The target is the MI domain of human eukaryotic translation initiation factor 4 gamma 2.

Target sequence: ELLKLTETVVTEYLNSGNANEAVNGVREMRAPKHFLPEMLSKVIILSLDRSDEDKEKASSLISLLKQEGIATSDNFMQAFLNVLDQCPKLEVDIPLVKSYLAQFAARAIISELVSISELAQPLE

Starting binder sequence: MTRLEKEKKIHEIAIDLVGELGMQLKYEVENGVGHNAAEAREILRQLRQFRDQAYRLWKRQEALDAQ

A model of the two together, with the target as the first chain:
């Protein structure tokens, strides 16, 4: 149920660009905190077969959710690793998924959503 | 994925990340927005260290799996 609500909110946002409605939609879901990594991974995944502009919109939403206190840097890191684990499956339909993940990481570093140290932490 | 496969994929992503962030930082420096040249150099230095660390960990795991 939460995944379906997430898909609806994110798809409408990617189509409209209305960030305030997206944030309100996320708040209305009242999702438990442990769902947030899955929510953010869905934001990334739903953008993968969309335009570069829509991928930038996806990154902007994740950053905004952090700015609003809804999501954390750790939520993003878990989401990023979740999508990374799915790469063998995603590569079947989206050959450039690794490049797209690098773009999400770059935008996250530029916007200070995560630090390079936090990206390196899972290697340890 | 196996640990070896995961570490190899992280290294591949790190290579792409250096390129993508490098292009964005170059744009910012050239256009006087965002990061200045000194900041860009430091970010890229740390990012290249991350790429190199990812490579080393991948190769270490490859050797461990071969034992």
């Amino acid at each position: 149920e939460l995944l379906k609500l997430t898909e609806t909110v994110v798809t409408e946002y990617l189509n409209s660009g209305n960030a305030n409605e997206a944030v309100n939609g996320v708040r209305e879901m009242r999702a438990p905190k442990h769902f947030l990594p899955e929510m953010l991974s869905k934001v990334i995944i739903l953008s993968l077969d969309r335009s570069d502009e829509d991928k930038e919109k996806a990154s902007s939403l994740i950053s905004l959710l952090k700015q609003e206190g809804i999501a954390t840097s750790d939520n993003f890191m878990q989401a990023f690793l979740n999508v990374l684990d799915q790469c063998p499956k995603l590569e079947v339909d989206i050959p450039l998924v690794k490049s797209y993940l690098a773009q999400f990481a770059a935008r996250a570093i530029i916007s200070e959503l995560v630090s390079i140290s936090e990206l390196a932490q899972p290697l340890e | 994925m196996t640990r070896l496969e995961k570490e190899k994929k992280i290294h591949e992503i790190a290579i792409d990340l250096v390129g993508e962030l490098g292009m964005q930082l170059k744009y910012e420096v050239e256009n006087g927005v965002g990061h200045n040249a000194a900041e860009a150099r430091e970010i890229l230095r740390q990012l290249r260290q991350f790429r190199d660390q990812a490579y080393r960990l991948w190769k270490r795991q490859e050797a461990l799996d071969a034992q």

Every structure and binding outcome here is a prediction from computer modelling, and none has been measured.

The first step is Gln24Tyr+Gln46Lys, one mutation in each binder helix. The starting binder, our baseline, has no reliable placement on the target, so neither glutamine has known partners. Would the pair hurt how this binder sticks? Yes, it's predicted to hurt. The variant cannot be placed reliably either, so no contact explains the loss, and both glutamines stay.

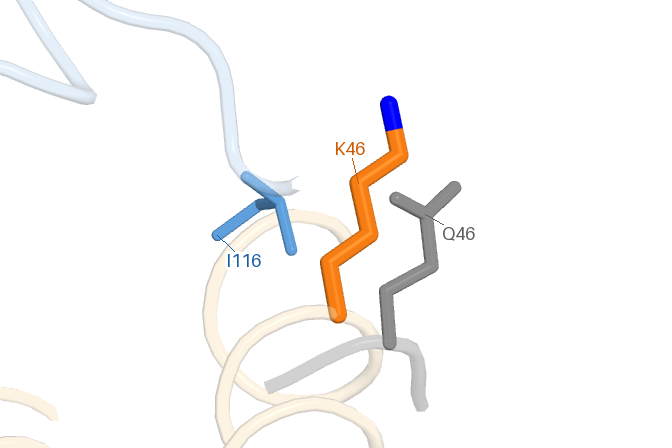
Gln46Lys is shown with target Ile116, with the old side chain in gray, the new one in orange and the target in blue. Each close-up shows one of several predicted models, with close polar atoms joined by dashes; a bond that most other predictions lack is treated as absent in the text.

True or false: Phe50Tyr, at a site in the binder's second helix with no assigned contacts, would cost some binding. False; predicted binding is retained. Tyrosine keeps the aromatic ring, which may be why it is tolerated, but the pose remains uncertain and the baseline keeps phenylalanine.

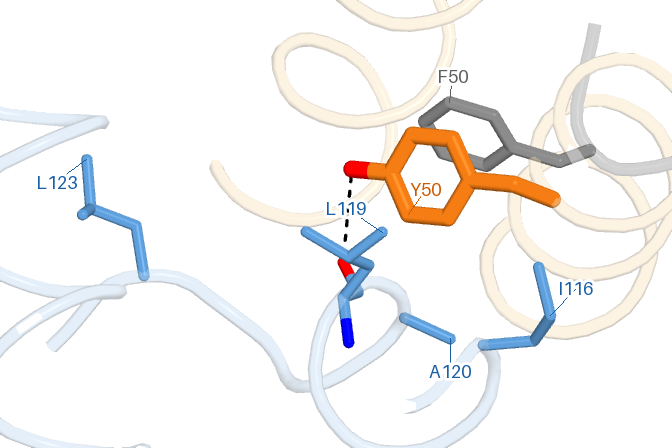
Phe50Tyr is shown with target Ile116, Leu119, Ala120 and Leu123.

Does Ile43Val, which shortens a second-helix residue whose partners are also unknown, make the association less stable? No, modelled stability is about the same. One carbon fewer seems to matter little here, and the mutation is not adopted.

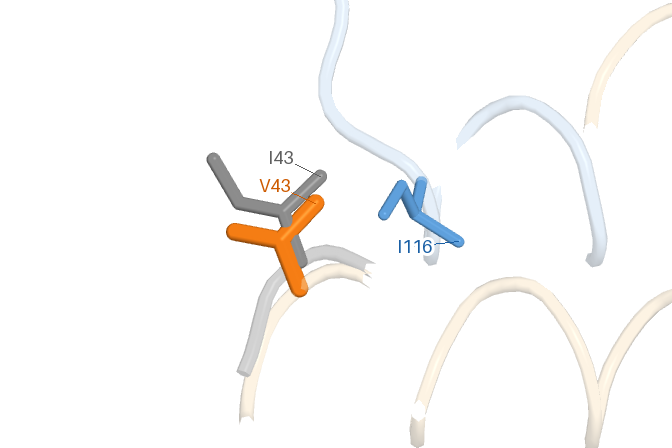
Ile43Val is shown with target Ile116.

Ile13Leu+Leu17Val reshapes two hydrophobic residues of the binder's first helix, neither with established contacts. Would this variant bind more weakly than the baseline, or more strongly? More weakly, the prediction says. Branching or length may matter at these sites, but there is no trustworthy structure to check that against. Both mutations are dropped.

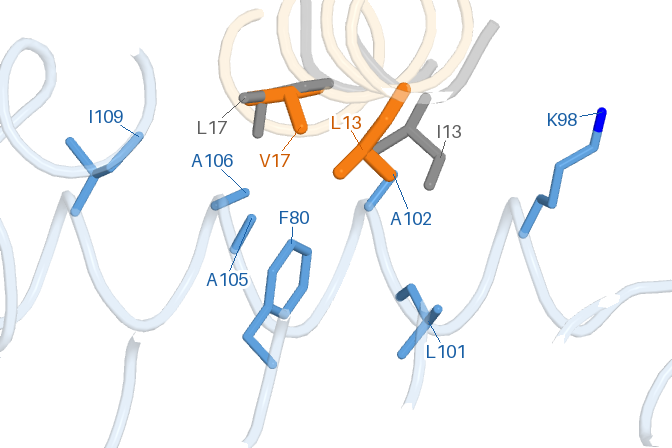
Ile13Leu+Leu17Val is shown with target Phe80, Lys98, Leu101, Ala102, Ala105, Ala106 and Ile109.

Asp16Phe replaces a first-helix acid, its partners undetermined, with an aromatic ring. Can you tell me whether the variant loses or gains affinity? Neither gain nor loss is predicted. The placement is still too doubtful to say why so different a side chain changes so little, and aspartate stays.

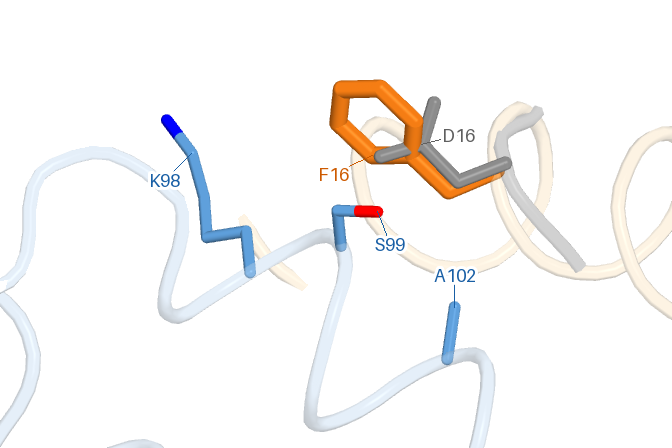
Asp16Phe is shown with target Lys98, Ser99 and Ala102.

Would you say that Phe50Met+Ala54Asp, at two second-helix sites without defined contacts, tends to improve or spoil binding? It tends to spoil it in the model. Losing a ring while adding a charge one turn away could disrupt a hydrophobic face, although no dependable pose supports this. The baseline stands.

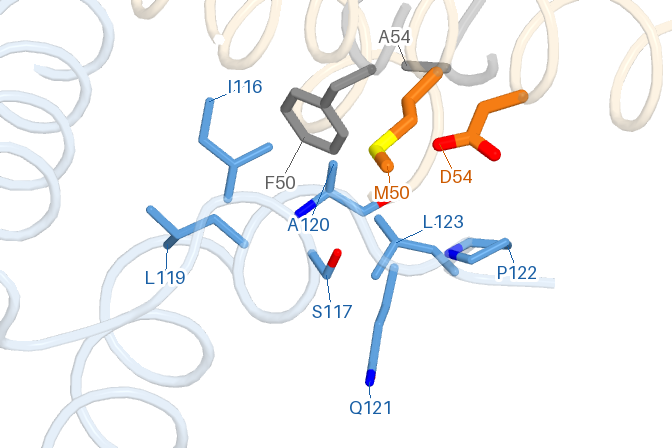
Phe50Met+Ala54Asp is shown with target residues including Ile116, Leu119, Ala120 and Leu123.

Glu28Leu+Phe50Val removes a charge from the binder's first helix and a ring from its second, again with no contacts to guide us. Would it hurt binding? Yes, it's expected to, and it is set aside. The variant has no secure pose. Both pairs that remove the ring at binder position 50 fare worse, which suggests that the ring is useful, though neither isolates it.

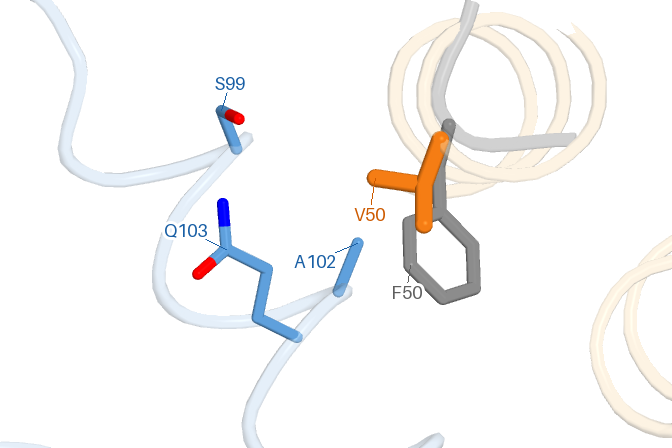
Phe50Val is shown with target Ser99, Ala102 and Gln103, with the old binder laid onto the new pose.

True or false: Leu17Ile+Leu57Met, replacing a leucine of unknown contacts in each helix, would cost the binder some binding. True, computed binding falls, and the leucines remain. Both replacements are hydrophobic, so shape may be the issue, but the complex is too uncertain to tell.

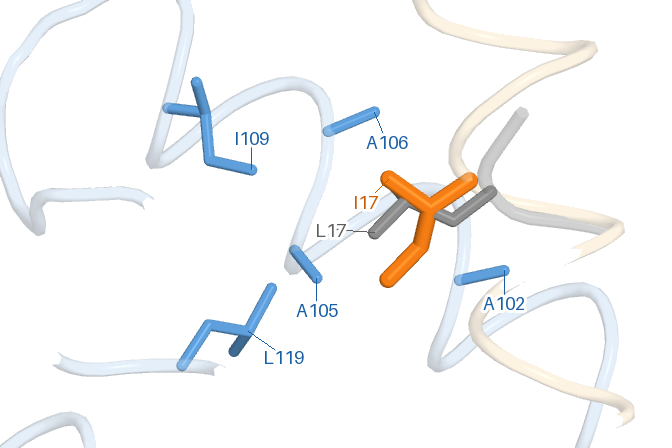
Leu17Ile is shown with target Ala102, Ala105, Ala106, Ile109 and Leu119.

Lys9Glu+Ile13Gln reverses a charge and makes a hydrophobic site polar, both on a first helix whose partners are unresolved. Does it make the association less stable? Yes, the modelled association becomes less stable. Either change could be responsible, no credible pose tells them apart, and neither is kept.

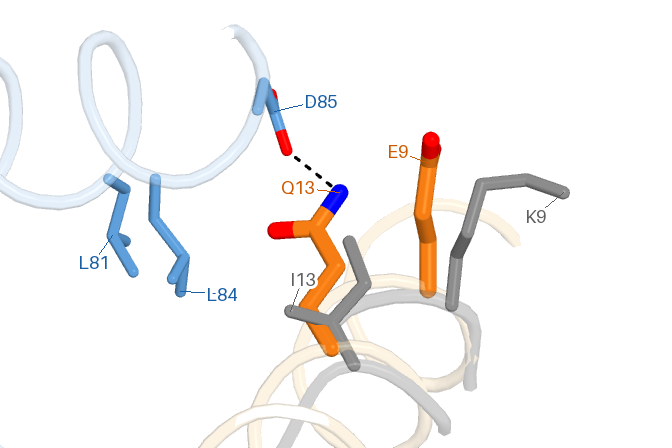
Lys9Glu+Ile13Gln is shown with target Leu81, Leu84 and Asp85, with the old binder laid onto the new pose.

Ile10Leu+Leu57Ala moves a side-chain branch in the binder's first helix and trims a residue in its second, neither with known partners. Would this variant bind more weakly or more strongly? More strongly, by prediction, and it becomes the baseline. The binder now has a well-defined position, with its Leu10 against target Leu84 and its Ala57 just grazing target Leu123. A better-shaped residue at 10 or less bulk at 57 may let the helices settle, but the credit belongs to the pair.

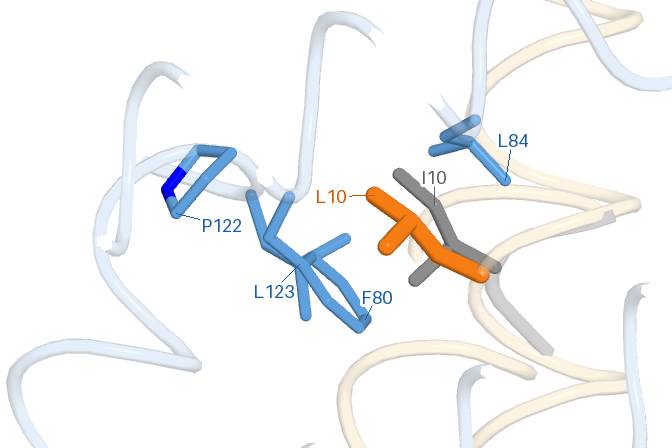
Ile10Leu is shown with target Phe80, Leu84, Pro122 and Leu123.

Glu7Leu changes a first-helix glutamate that only brushes target Leu123. Can you tell me whether affinity is lost or gained? Predicted affinity rises greatly, making this the new baseline. Binder Leu7 rests against target Leu123, and binder Arg3 gains hydrogen bonds to the backbone of target Pro122, Leu123 and Glu124. A leucine probably suits that nonpolar neighbor far better than a carboxylate does, and the closer fit may bring the arginine within reach.

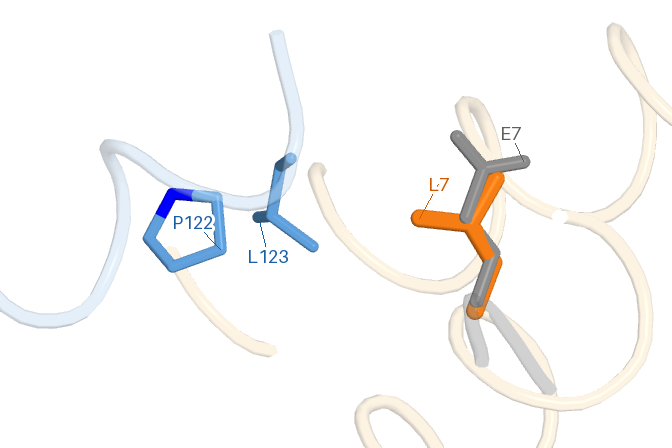
Glu7Leu is shown with target Pro122 and Leu123.

Lys6Asp replaces a first-helix lysine that forms a salt bridge with target Asp85. Would you expect it to improve or spoil binding? It spoils modelled binding badly, so lysine stays. Two negative charges now sit close together, the likely source of the damage. Binder Ile13 and Ala57 gain some packing, but binder Met1, Arg3 and Lys9 lose their contacts with target Leu84, Glu124 and Cys87, respectively.

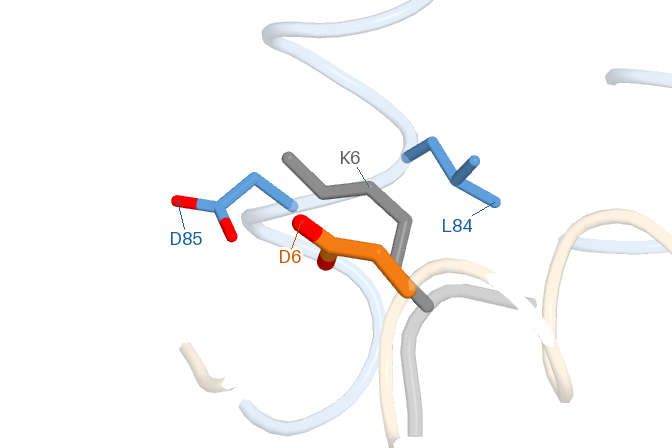
Lys6Asp is shown with target Leu84 and Asp85.

Would Gln46Tyr, at a second-helix site in slight contact with target Ile116, hurt how the binder sticks? Yes, it's predicted to hurt a great deal. The tyrosine does pack against Ile116, but binder Met1 leaves target Leu84, binder Arg3 loses its bond to target Pro122, and binder Glu20 leaves target Gln103. Making room for the ring may shift the whole binder, so that one local gain costs contacts far away. Glutamine is retained.

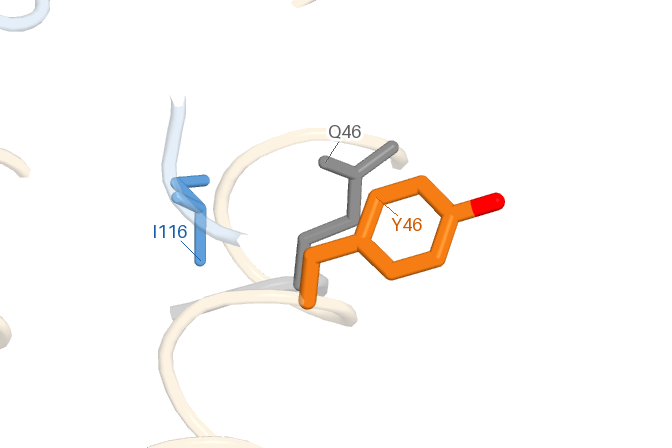
Gln46Tyr is shown with target Ile116.

Arg3Tyr+Gln53Ile replaces the binder arginine that bonds to the target backbone from Pro122 to Glu124, and a second-helix glutamine lying against target Leu123. True or false: this would cost binding. True, the predicted loss is large, and the pair is rejected. Binder Ile53 packs against target Leu123 and Glu124, but Tyr3 finds no lasting partner, and binder Met1, Leu7 and Lys9 each lose packing. The missing arginine bonds are a plausible cause, though this step does not isolate them.

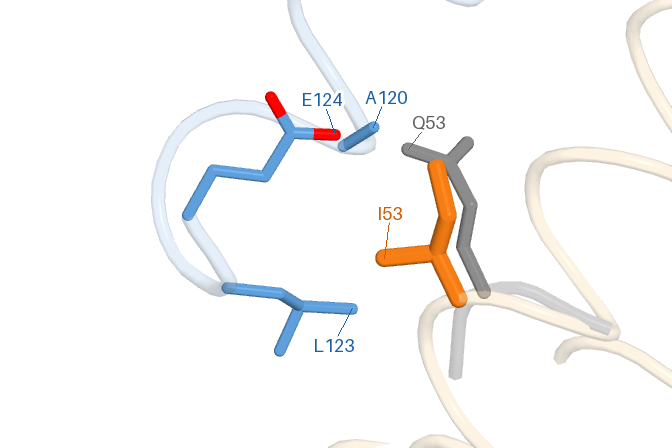
Gln53Ile is shown with target Ala120, Leu123 and Glu124.

Arg3Tyr+Leu7Trp replaces that same backbone-binding arginine along with the binder leucine resting on target Leu123. Does the association become less stable? Yes, far less stable in the model, and the baseline holds. The binder no longer has a reliable placement at all. Presumably two bulky rings cannot reproduce the arginine's hydrogen bonds and the leucine's fit.

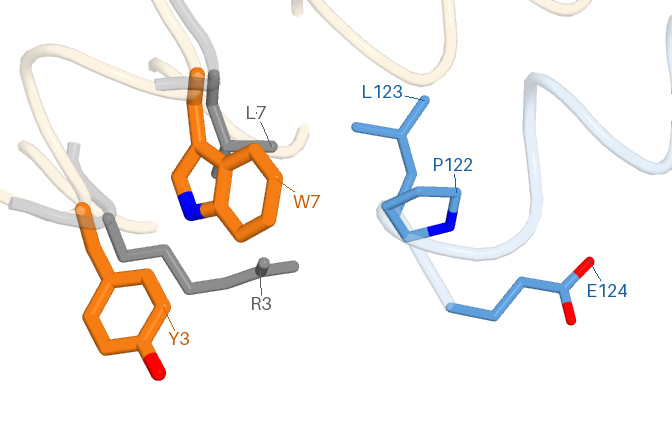
Arg3Tyr+Leu7Trp is shown with target Pro122, Leu123 and Glu124.

Asp16Leu+Glu20Gln removes two first-helix acids, of which Asp16 hydrogen-bonds to target Ser99 and Glu20 leans on target Gln103. Would the variant bind more weakly or more strongly? Probably neither; the predictions are roughly equal, and the baseline is unchanged. Binder Leu16 packs against target Lys98, while binder Gln20 hydrogen-bonds to target Ser99 and the Gln103 backbone and packs against Ala102 and Gln103. Elsewhere in the binder, Ala57 gains packing while Met1, Lys9 and Ile13 lose some, so gains and losses may cancel.

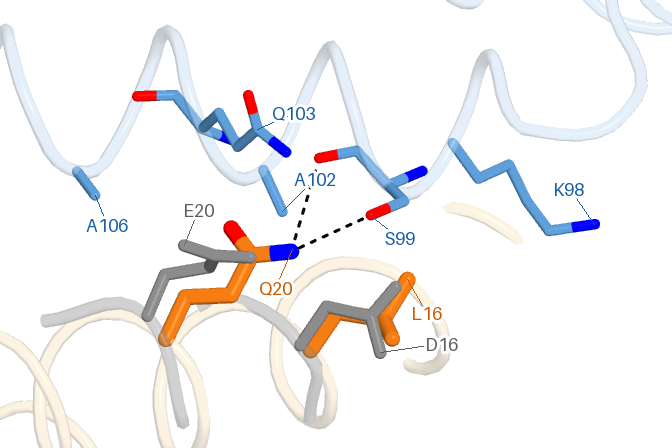
Asp16Leu+Glu20Gln is shown with target Lys98, Ser99, Ala102, Gln103 and Ala106.

Asp16Gln+Glu20Ser alters the same two partners of target Ser99 and Gln103. Can you tell me whether this version loses or gains affinity? It loses a great deal of predicted affinity and is discarded. Binder Gln16 still hydrogen-bonds to target Ser99, but binder Ser20 scarcely reaches target Gln103 and Ala106. Binder Met1 and Arg3 also lose hold of target Leu84 and Pro122, respectively. Since the previous step removes both charges harmlessly, serine's short reach is a likelier cause than charge, although Gln16 may contribute.

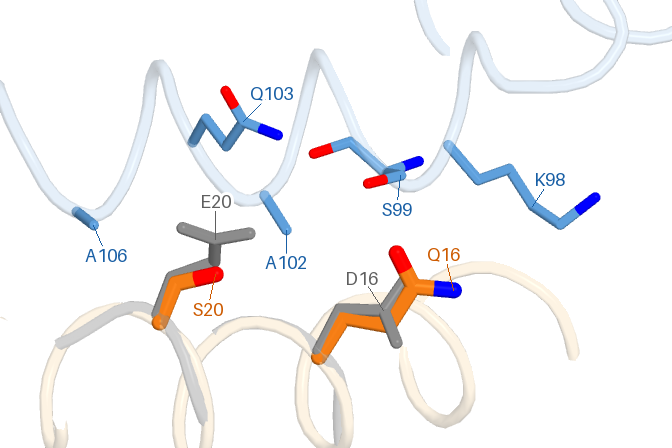
Asp16Gln+Glu20Ser is shown with target Lys98, Ser99, Ala102, Gln103 and Ala106.

Leu47Ala+Gln53Glu changes two second-helix residues, the leucine packed against target Ile116 and the glutamine against target Leu123. Would you say it tends to improve or spoil binding? It tends to improve predicted binding, and both mutations are kept. Binder Ala47 now only skims target Ile116, and binder Glu53 lightly touches target Ala120 and Leu123, while binder Ala57 settles onto Leu123. Less bulk may let the helix sit better, but the contacts do not clearly explain the gain.

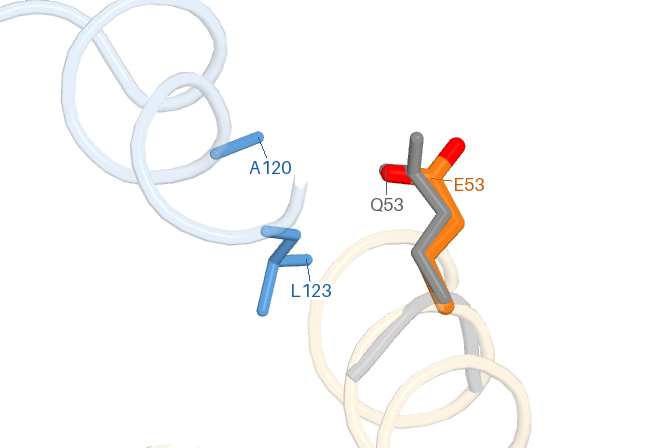
Gln53Glu is shown with target Ala120 and Leu123.

The best design overall carries Glu7Leu+Ile10Leu+Leu47Ala+Gln53Glu+Leu57Ala. It has a confidently modelled interface and is predicted to bind far better than the start.

Final binder sequence: MTRLEKLKKLHEIAIDLVGELGMQLKYEVENGVGHNAAEAREILRQARQFRDEAYRAWKRQEALDAQ

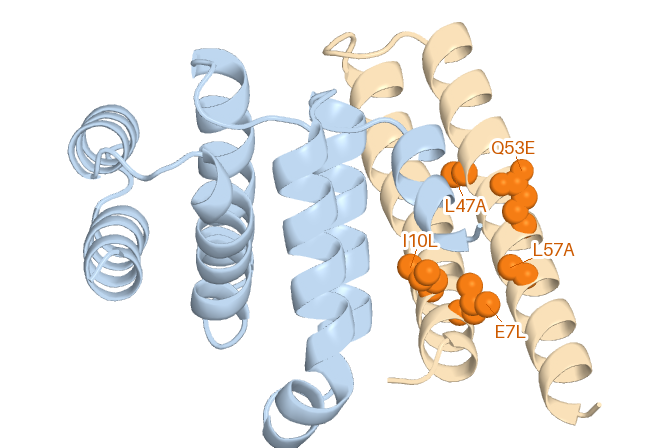
The final complex is shown with the target in pale blue, the binder in pale orange and the side chains that differ from the start as orange spheres.

So what does this target want from a binder? The predictions favor a hydrophobic stripe along the first helix: leucines at binder positions 7 and 10 for target Leu123 and Leu84, Ile13 for the target patch around Phe80 and Leu101, and Leu17, Leu21 and Leu25 for the target surface from Ala105 to Ile110. On the second helix they favor an aromatic ring at 50, facing target Ile116, Leu119, Ala120 and Leu123, with small alanines at 47, 54 and 57, although the evidence for these comes mostly from paired mutations.

Around that core, the predictions favor binder Arg3 for the target backbone from Pro122 to Glu124, a positive Lys6 opposite target Asp85, and a long polar side chain at 20 to reach target Gln103. Binder Lys9 and Glu12 add modelled salt bridges to target Glu91 and Lys98, while binder position 16 appears more tolerant. The predictions argue against an acid at binder position 6 or 7 and a bulky ring at 46, and, less directly, against rings at 3 and 7 or a short side chain at 20.